Interviewer: The target is an HK97 gp10 family protein from an uncultured Caudovirales phage: MKKLLTAIQKAAADTASFVEHDIRRSALAHGWDKDVVANTHVSYEGGDFKVHTSPEHASRAFVHEYGNEATRPTAVIRKYNNNPGKASEAFVTHLQHHMRGK

The starting nanobody, numbered sequentially along its chain, is: QVQLQESGGGLVQAGGSLRLSCAASGRTSSLFLMGWFRQAPGKEREFVATIQVSEGSTYYTDSVKGRFTISRDNAKNTVYLQMNSLKPDDTAVYYCAAPRELTWVLGGGIEYDYWGQGTQVTVSS

The predicted pose of the binder on its target:
């Protein structure tokens, strides 16, 4: 019980780090402002992976993702949601690693 | 420290229109996004539409595109949902919501923190 719970926590942290780097790379490739990307983070909270932007960058992050009348949406976050296996495959891989280790 | 108050719900025949309002009060200077959700009996609450307060960018769920229009009046800290061509399937309690910060739940959508009490919309056939 304790070993499984510890492995889950470590796998979640590793997966959050993986997803964060992957989302930041995609956002940069799709033209998000560099300071918005630098202030975008991923955490594991309450059984979910969550993508955060700081309050000062939220408005620009929203426009990057969803677009407006002048800019096309990049859909960086939504594409990640539409590929539902990527985060869960990473989680399973990291969990298997931590279950073998001590 | 933000309070949201919906109004404008009611009973309307299919094909009709309603306009919902959501007035924000309290520490509204931190609001950047406001949206509408709805919940029909026995169903989970679902996203309807959102608008970015400062810039006016909008996003709609597919089932309401072309029928519903979200808009804002920043001077009044009020957001509107104009609902046209209403269908019985639109019957629900409609909630106004706003996030404290921009957070996406992977596998879901934007996480909203402040919620109104809801206003009933009933569309009769």
């Amino acid at each position: 019980m304790k070993k499984l719970l510890t492995a889950i926590q470590k796998a979640a942290a590793d997966t959050a780090s993986f997803v964060e780097h992957d989302i930041r790379r995609s956002a940069l490739a799709h033209g998000w402002d560099k300071d918005v990307v630098a202030n975008t983070h991923v955490s594991y909270e309450g059984g979910d992976f969550k993508v955060h932007t700081s309050p000062e960058h939220a408005s620009r992050a929203f426009v990057h993702e969803y677009g407006n009348e002048a800019t096309r949406p990049t859909a960086v976050i939504r594409k990640y949601n539409n590929n539902p296996g990527k985060a869960s495959e990473a989680f399973v891989t990291h969990l298997q690693h931590h279950m073998r280790g001590k | 420290q933000v309070q949201l108050q919906e109004s404008g719900g009611g009973l309307v025949q299919a094909g009709g229109s309603l306009r919902l309002s959501c007035a924000a009060s309290g520490r509204t200077s931190s609001l950047f996004l406001m949206g509408w959700f709805r919940q029909a009996p026995g169903k989970e609450r679902e996203f309807v539409a959102t608008i970015q307060v400062s810039e006016g960018s909008t996003y709609y769920t597919d089932s309401v595109k072309g029928r519903f229009t979200i808009s804002r009046d920043n001077a009044k800290n009020t957001v509107y949902l104009q609902m046209n061509s209403l269908k019985p399937d639109d019957t629900a309690v409609y909630y106004c919501a706003a996030p404290r910060e921009l957070t996406w739940v992977l596998g879901g959508g934007i996480e909203y923190d402040y919620w109104g009490q809801g206003t009933q919309v009933t569309v009769s056939s």

Designer: All structures and binding effects here are predictions, so experiments might disagree.

Interviewer: How does binding shift, if at all, with the binder mutations L33W and T103S?

Designer: Predicted binding shifts sharply downward. Originally, L33 rests against target F62, while T103 touches target K50 and hydrogen-bonds to target H52. The variant cannot be placed reliably on the target, so contacts don't reveal which mutation is responsible.

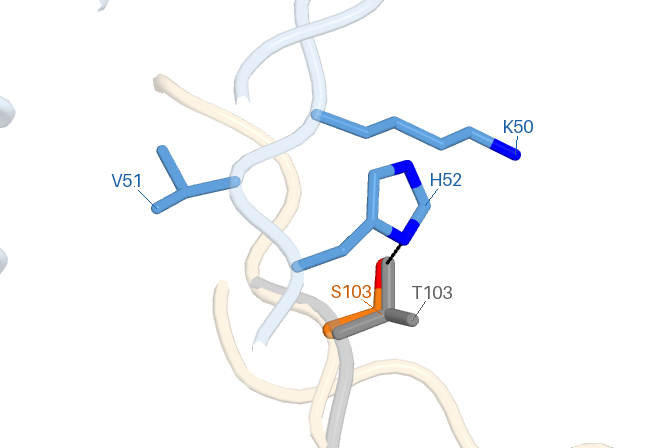
T103S beside target K50, V51 and H52, with the old side chain gray, the new one orange and target residues blue. Each close-up shows one of several predicted models, with close polar atoms joined by dashes; a bond that most other predictions lack is treated as absent in the text.

Interviewer: What happens to affinity with E101S and L102V?

Designer: Predicted affinity holds about steady, and the baseline stays. Serine adds hydrogen bonds to target T53 and contact with target P55, while the shorter valine loses target A61. Gains and losses may cancel.

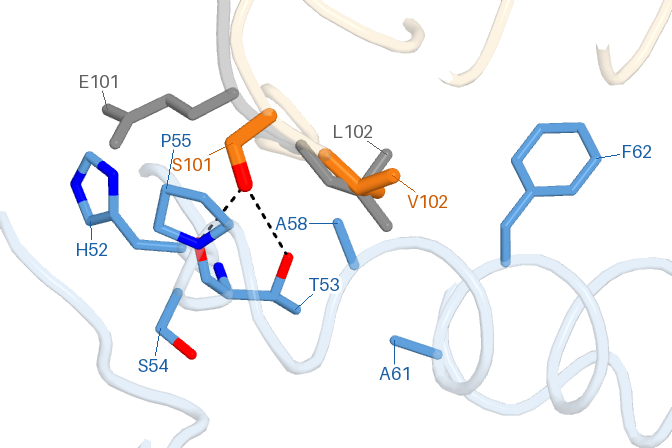
L102V and E101S near target T53, P55, A58, A61 and F62.

Interviewer: Do L106I and I110V compromise recognition?

Designer: No, modelled recognition is essentially unaffected, and neither is kept. Isoleucine preserves leucine's contacts with target F49, V51 and Y80. Valine at binder position 110 leaves target F62 but keeps Y66. These modest hydrophobic swaps appear tolerated together.

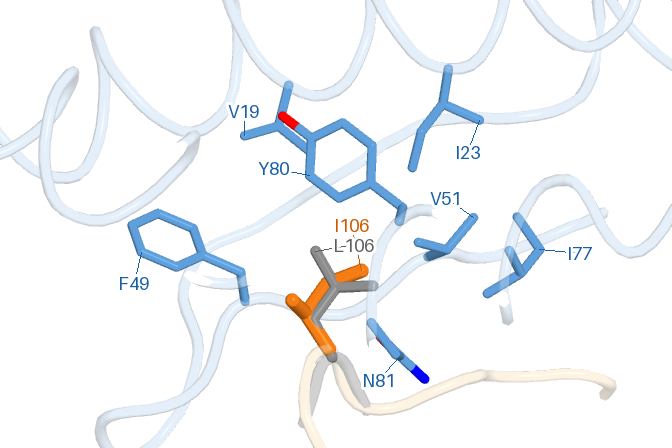
L106I among target V19, F49, V51 and Y80.

Interviewer: Does V105F strengthen or weaken the complex?

Designer: It is predicted to strengthen it, and this becomes the baseline. Like valine, phenylalanine lies against target D48 and K50, perhaps covering them more fully. Its CDR3 neighbours also adjust: binder L106 trades target V51 for V19, and binder G107 gains a backbone hydrogen bond with target I77.

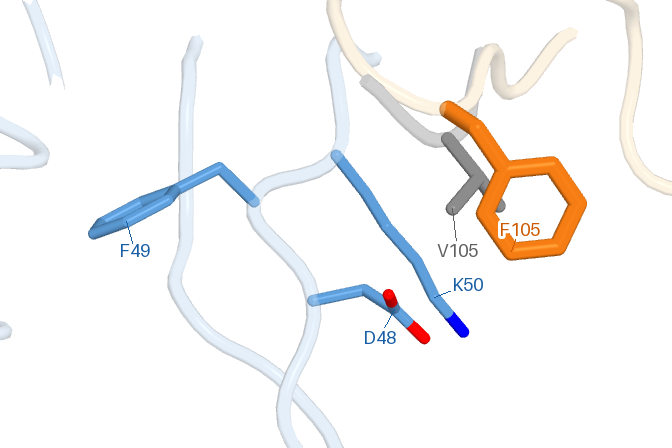
V105F beside target D48, F49 and K50.

Interviewer: Does L102G cost us anything in binding?

Designer: Yes, some predicted binding is lost. The backbone still pairs with target T53, but contact with target A58 disappears, as does the hydrogen bond from binder W104 to target Y66. Glycine removes hydrophobic surface and may loosen the loop.

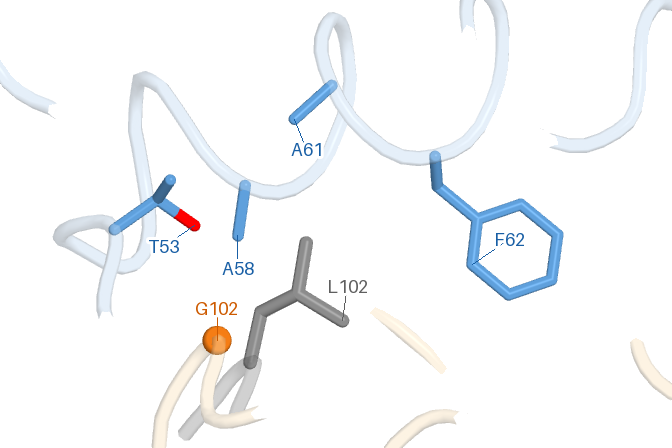
L102G near target T53, A58, A61 and F62.

Interviewer: How does binding shift with G108R?

Designer: Far downward, in the prediction. Glycine only grazes target I77 and R78, whereas arginine forms a salt bridge with target D48. Meanwhile, binder S57 loses target F62 and binder W104 loses target A61. Fitting a long side chain here may cost the loop more than the charge pair returns.

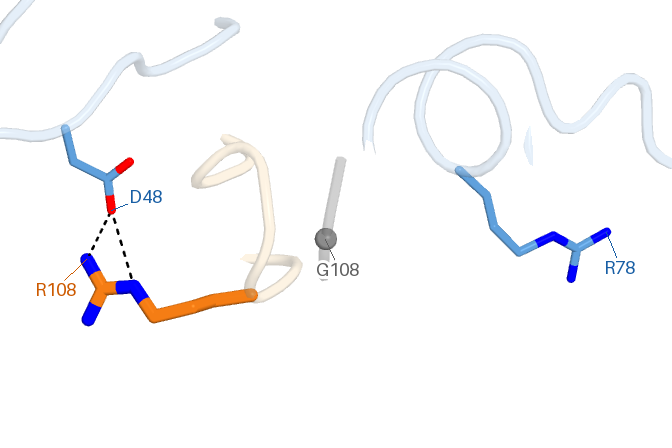
G108R with target D48 and R78.

Interviewer: What happens to affinity when S57D and W104L are introduced?

Designer: Computed affinity falls steeply. Binder residue 57 leaves target F62 and hydrogen-bonds to target N68. Leucine keeps tryptophan's backbone pairing, but loses its packing against target V51, T53 and A61 and its hydrogen bond to target Y66. It probably underfills that site, though either mutation could contribute.

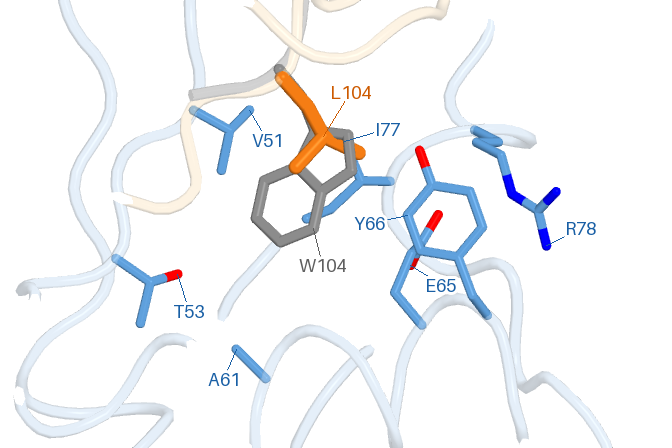
W104L among target V51, T53, A61, E65, Y66 and I77.

Interviewer: Does F105G compromise recognition?

Designer: Yes, predicted recognition suffers. Glycine gains a backbone hydrogen bond to target N81 but no longer covers target D48 and K50, suggesting that a side chain is useful here.

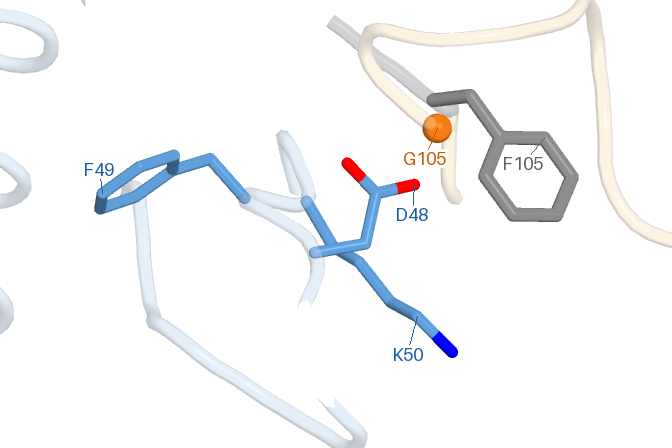
F105G beside target D48, F49 and K50.

Interviewer: Does S57M strengthen or weaken the complex?

Designer: It weakens the modelled complex. Serine sits against target F62, whereas methionine reaches toward target N68 and E69. Binder T50 also loses target F62, and binder Q52 loses target S59. A small residue may let CDR2 sit closer to this helix.

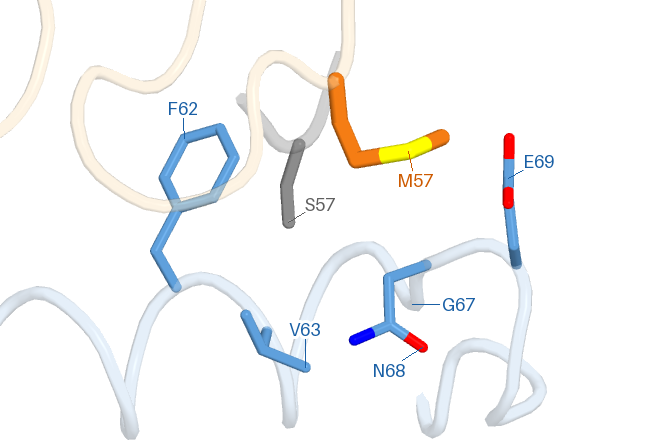
S57M near target F62, N68 and E69.

Interviewer: Do W104I and I110E cost us anything?

Designer: Yes, a great deal of predicted binding, and no dependable bound arrangement emerges. In the baseline, W104 spans target residues including V51, A61, Y66 and I77, while I110 touches target F62 and Y66. Removing the broad ring and putting a charge beside aromatics are both plausible causes.

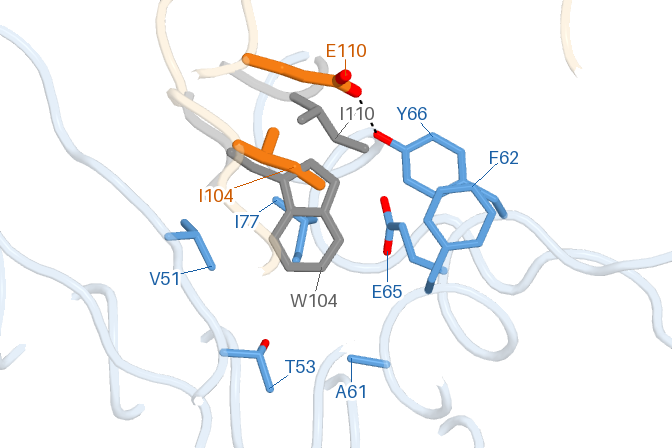
W104I and I110E with target V51, A61, F62, Y66 and I77.

Interviewer: How does binding shift with E55D and P99T?

Designer: Predicted binding shifts upward, so both join V105F in the baseline. The shorter aspartate gives up a hydrogen bond to target S59, and neither proline nor threonine at binder position 99 makes lasting target contact. Elsewhere, binder Y59 hydrogen-bonds to target R78, while binder E101 and the L102 backbone engage target H52. The benefit may be indirect, and cannot be assigned to either mutation.

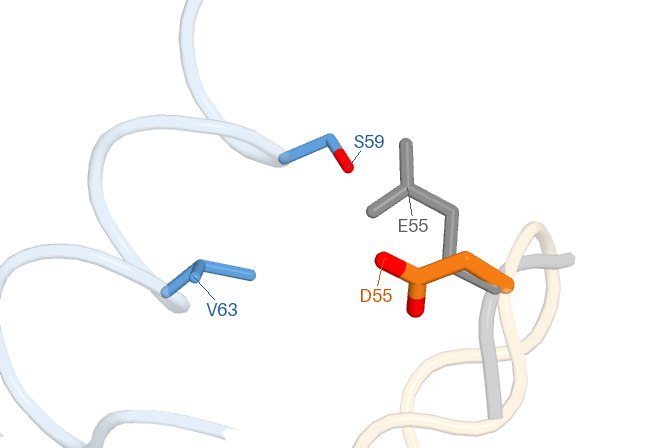
E55D near target S59 and V63.

Interviewer: What happens to affinity with L33F?

Designer: It is expected to fall. Both side chains touch target F62, but binder E101 and L102 lose their contacts with target H52. The bulkier ring may nudge CDR3 aside, which would also fit the earlier variant containing L33W.

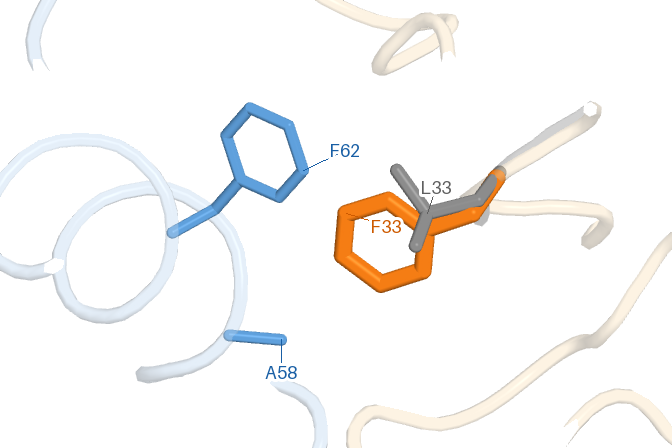
L33F beside target A58 and F62.

Interviewer: Does pairing F32V with L33F compromise recognition?

Designer: Yes, severely, according to the prediction. F33 still meets target F62, but valine loses F32's contacts with target A58 and S59, and the same target H52 contacts disappear. The drop exceeds that for L33F alone, suggesting that F32's reach matters, at least in this pairing.

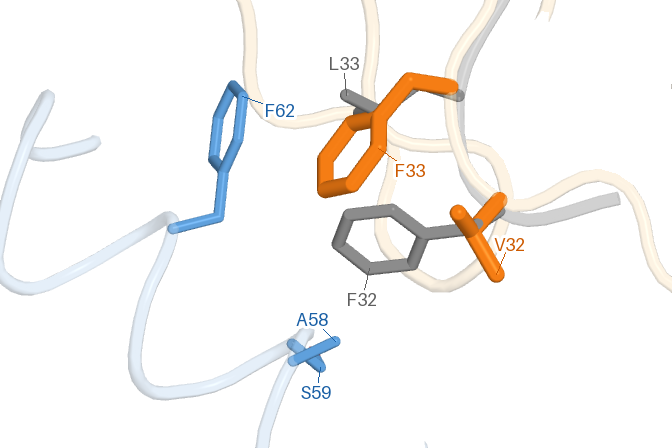
F32V and L33F near target A58, S59 and F62.

Interviewer: Do F32Y and S54N strengthen or weaken the complex?

Designer: They are predicted to weaken it. Tyrosine hydrogen-bonds to the backbone of target A58 but loses target S59, which binder residue 54 only brushes before and after. Binder E101 and L102 again lose target H52. The added hydroxyl may shift the ring unfavorably, though its effect isn't isolated.

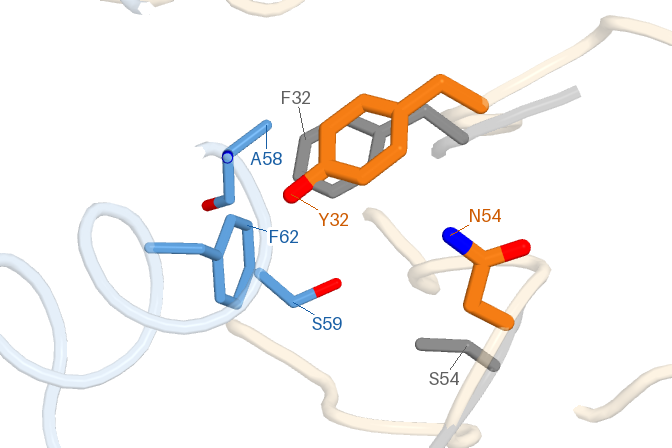
F32Y and S54N near target A58, S59 and F62.

Interviewer: Does F105E cost us anything?

Designer: No clear cost; predicted binding holds, and the baseline keeps phenylalanine. Glutamate loses target K50 but still lies against target D48, despite their like charges. Binder F32 and Q52 gain contact with target F62, possibly compensating. An aromatic ring therefore seems optional here.

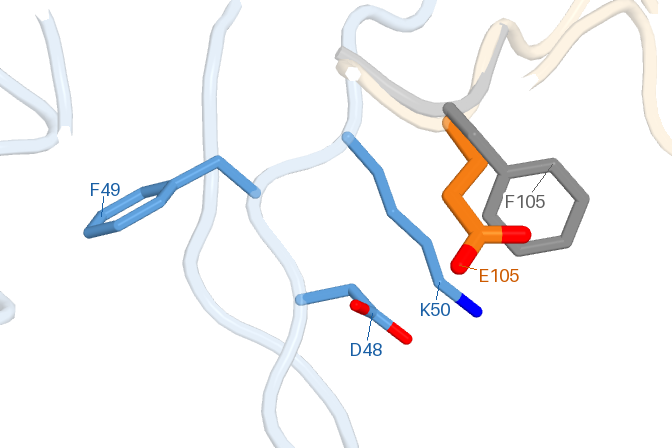
F105E beside target D48, F49 and K50.

Interviewer: How does binding shift with E101Q and L102V?

Designer: Computed binding shifts downward. Glutamine loses glutamate's contact with target H52. Valine keeps target T53 and A58, but loses target A61, F62 and the backbone hydrogen bond to H52. L102V is tolerated alongside E101S in the starting design, so the partner mutation or the changed baseline may matter.

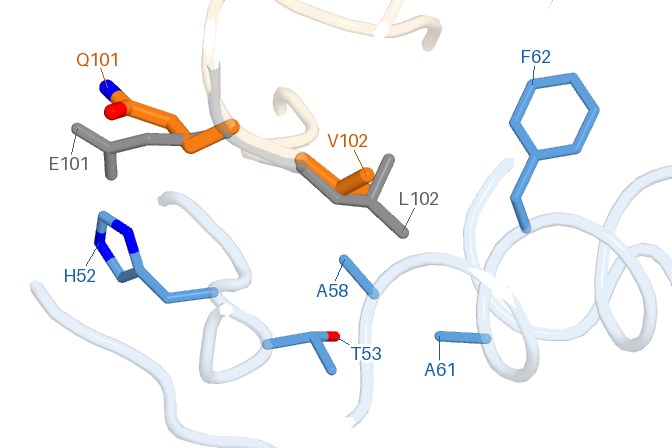
L102V and E101Q near target H52, T53, A58, A61 and F62.

Interviewer: Which design comes out best overall?

Designer: The one carrying E55D, P99T and V105F, which is predicted to bind far better than the start: QVQLQESGGGLVQAGGSLRLSCAASGRTSSLFLMGWFRQAPGKEREFVATIQVSDGSTYYTDSVKGRFTISRDNAKNTVYLQMNSLKPDDTAVYYCAATRELTWFLGGGIEYDYWGQGTQVTVSS

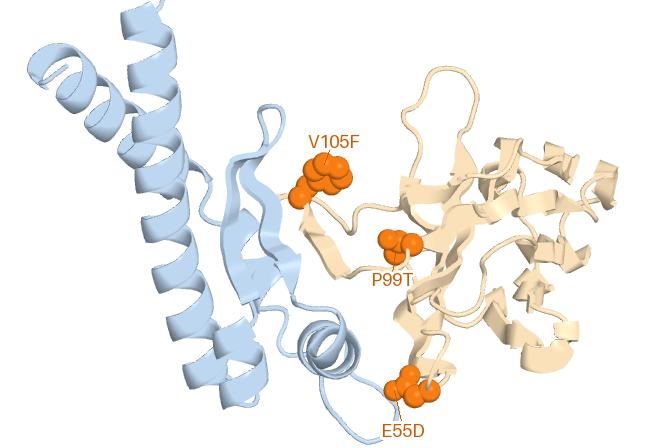
The final complex, with the target pale blue, the binder pale orange and the side chains changed by E55D, P99T and V105F as orange spheres.

Interviewer: What does this target want from a binder?

Designer: The predictions favor a CDR3 whose backbone at 102, 104 and 106 pairs with the target strand at T53, V51 and F49. They favor hydrophobic side chains there: leucine at 102 against target A58, A61 and F62, tryptophan at 104 between strand and helices, and leucine or isoleucine at 106 toward target F49 and Y80. Binder position 105 seems to need a sizeable side chain, with phenylalanine and glutamate comparable. On the polar side, the best design retains binder T103's hydrogen bond to target H52 and binder E111's salt bridge with target K50.

Along the target helix from A58 to Y66, they favor a binder with phenylalanine at 32, leucine at 33, a small serine at 57 and an aliphatic residue at 110. Binder D55 and T99 are favored as a pair, despite little direct contact.

The predictions argue against glycine at binder positions 102 or 105, arginine at 108, extra bulk at 33 or 57, and the combinations that replace F32 or W104. A new hydrogen bond or salt bridge is no guarantee of better predicted binding, particularly when existing packing is lost with it.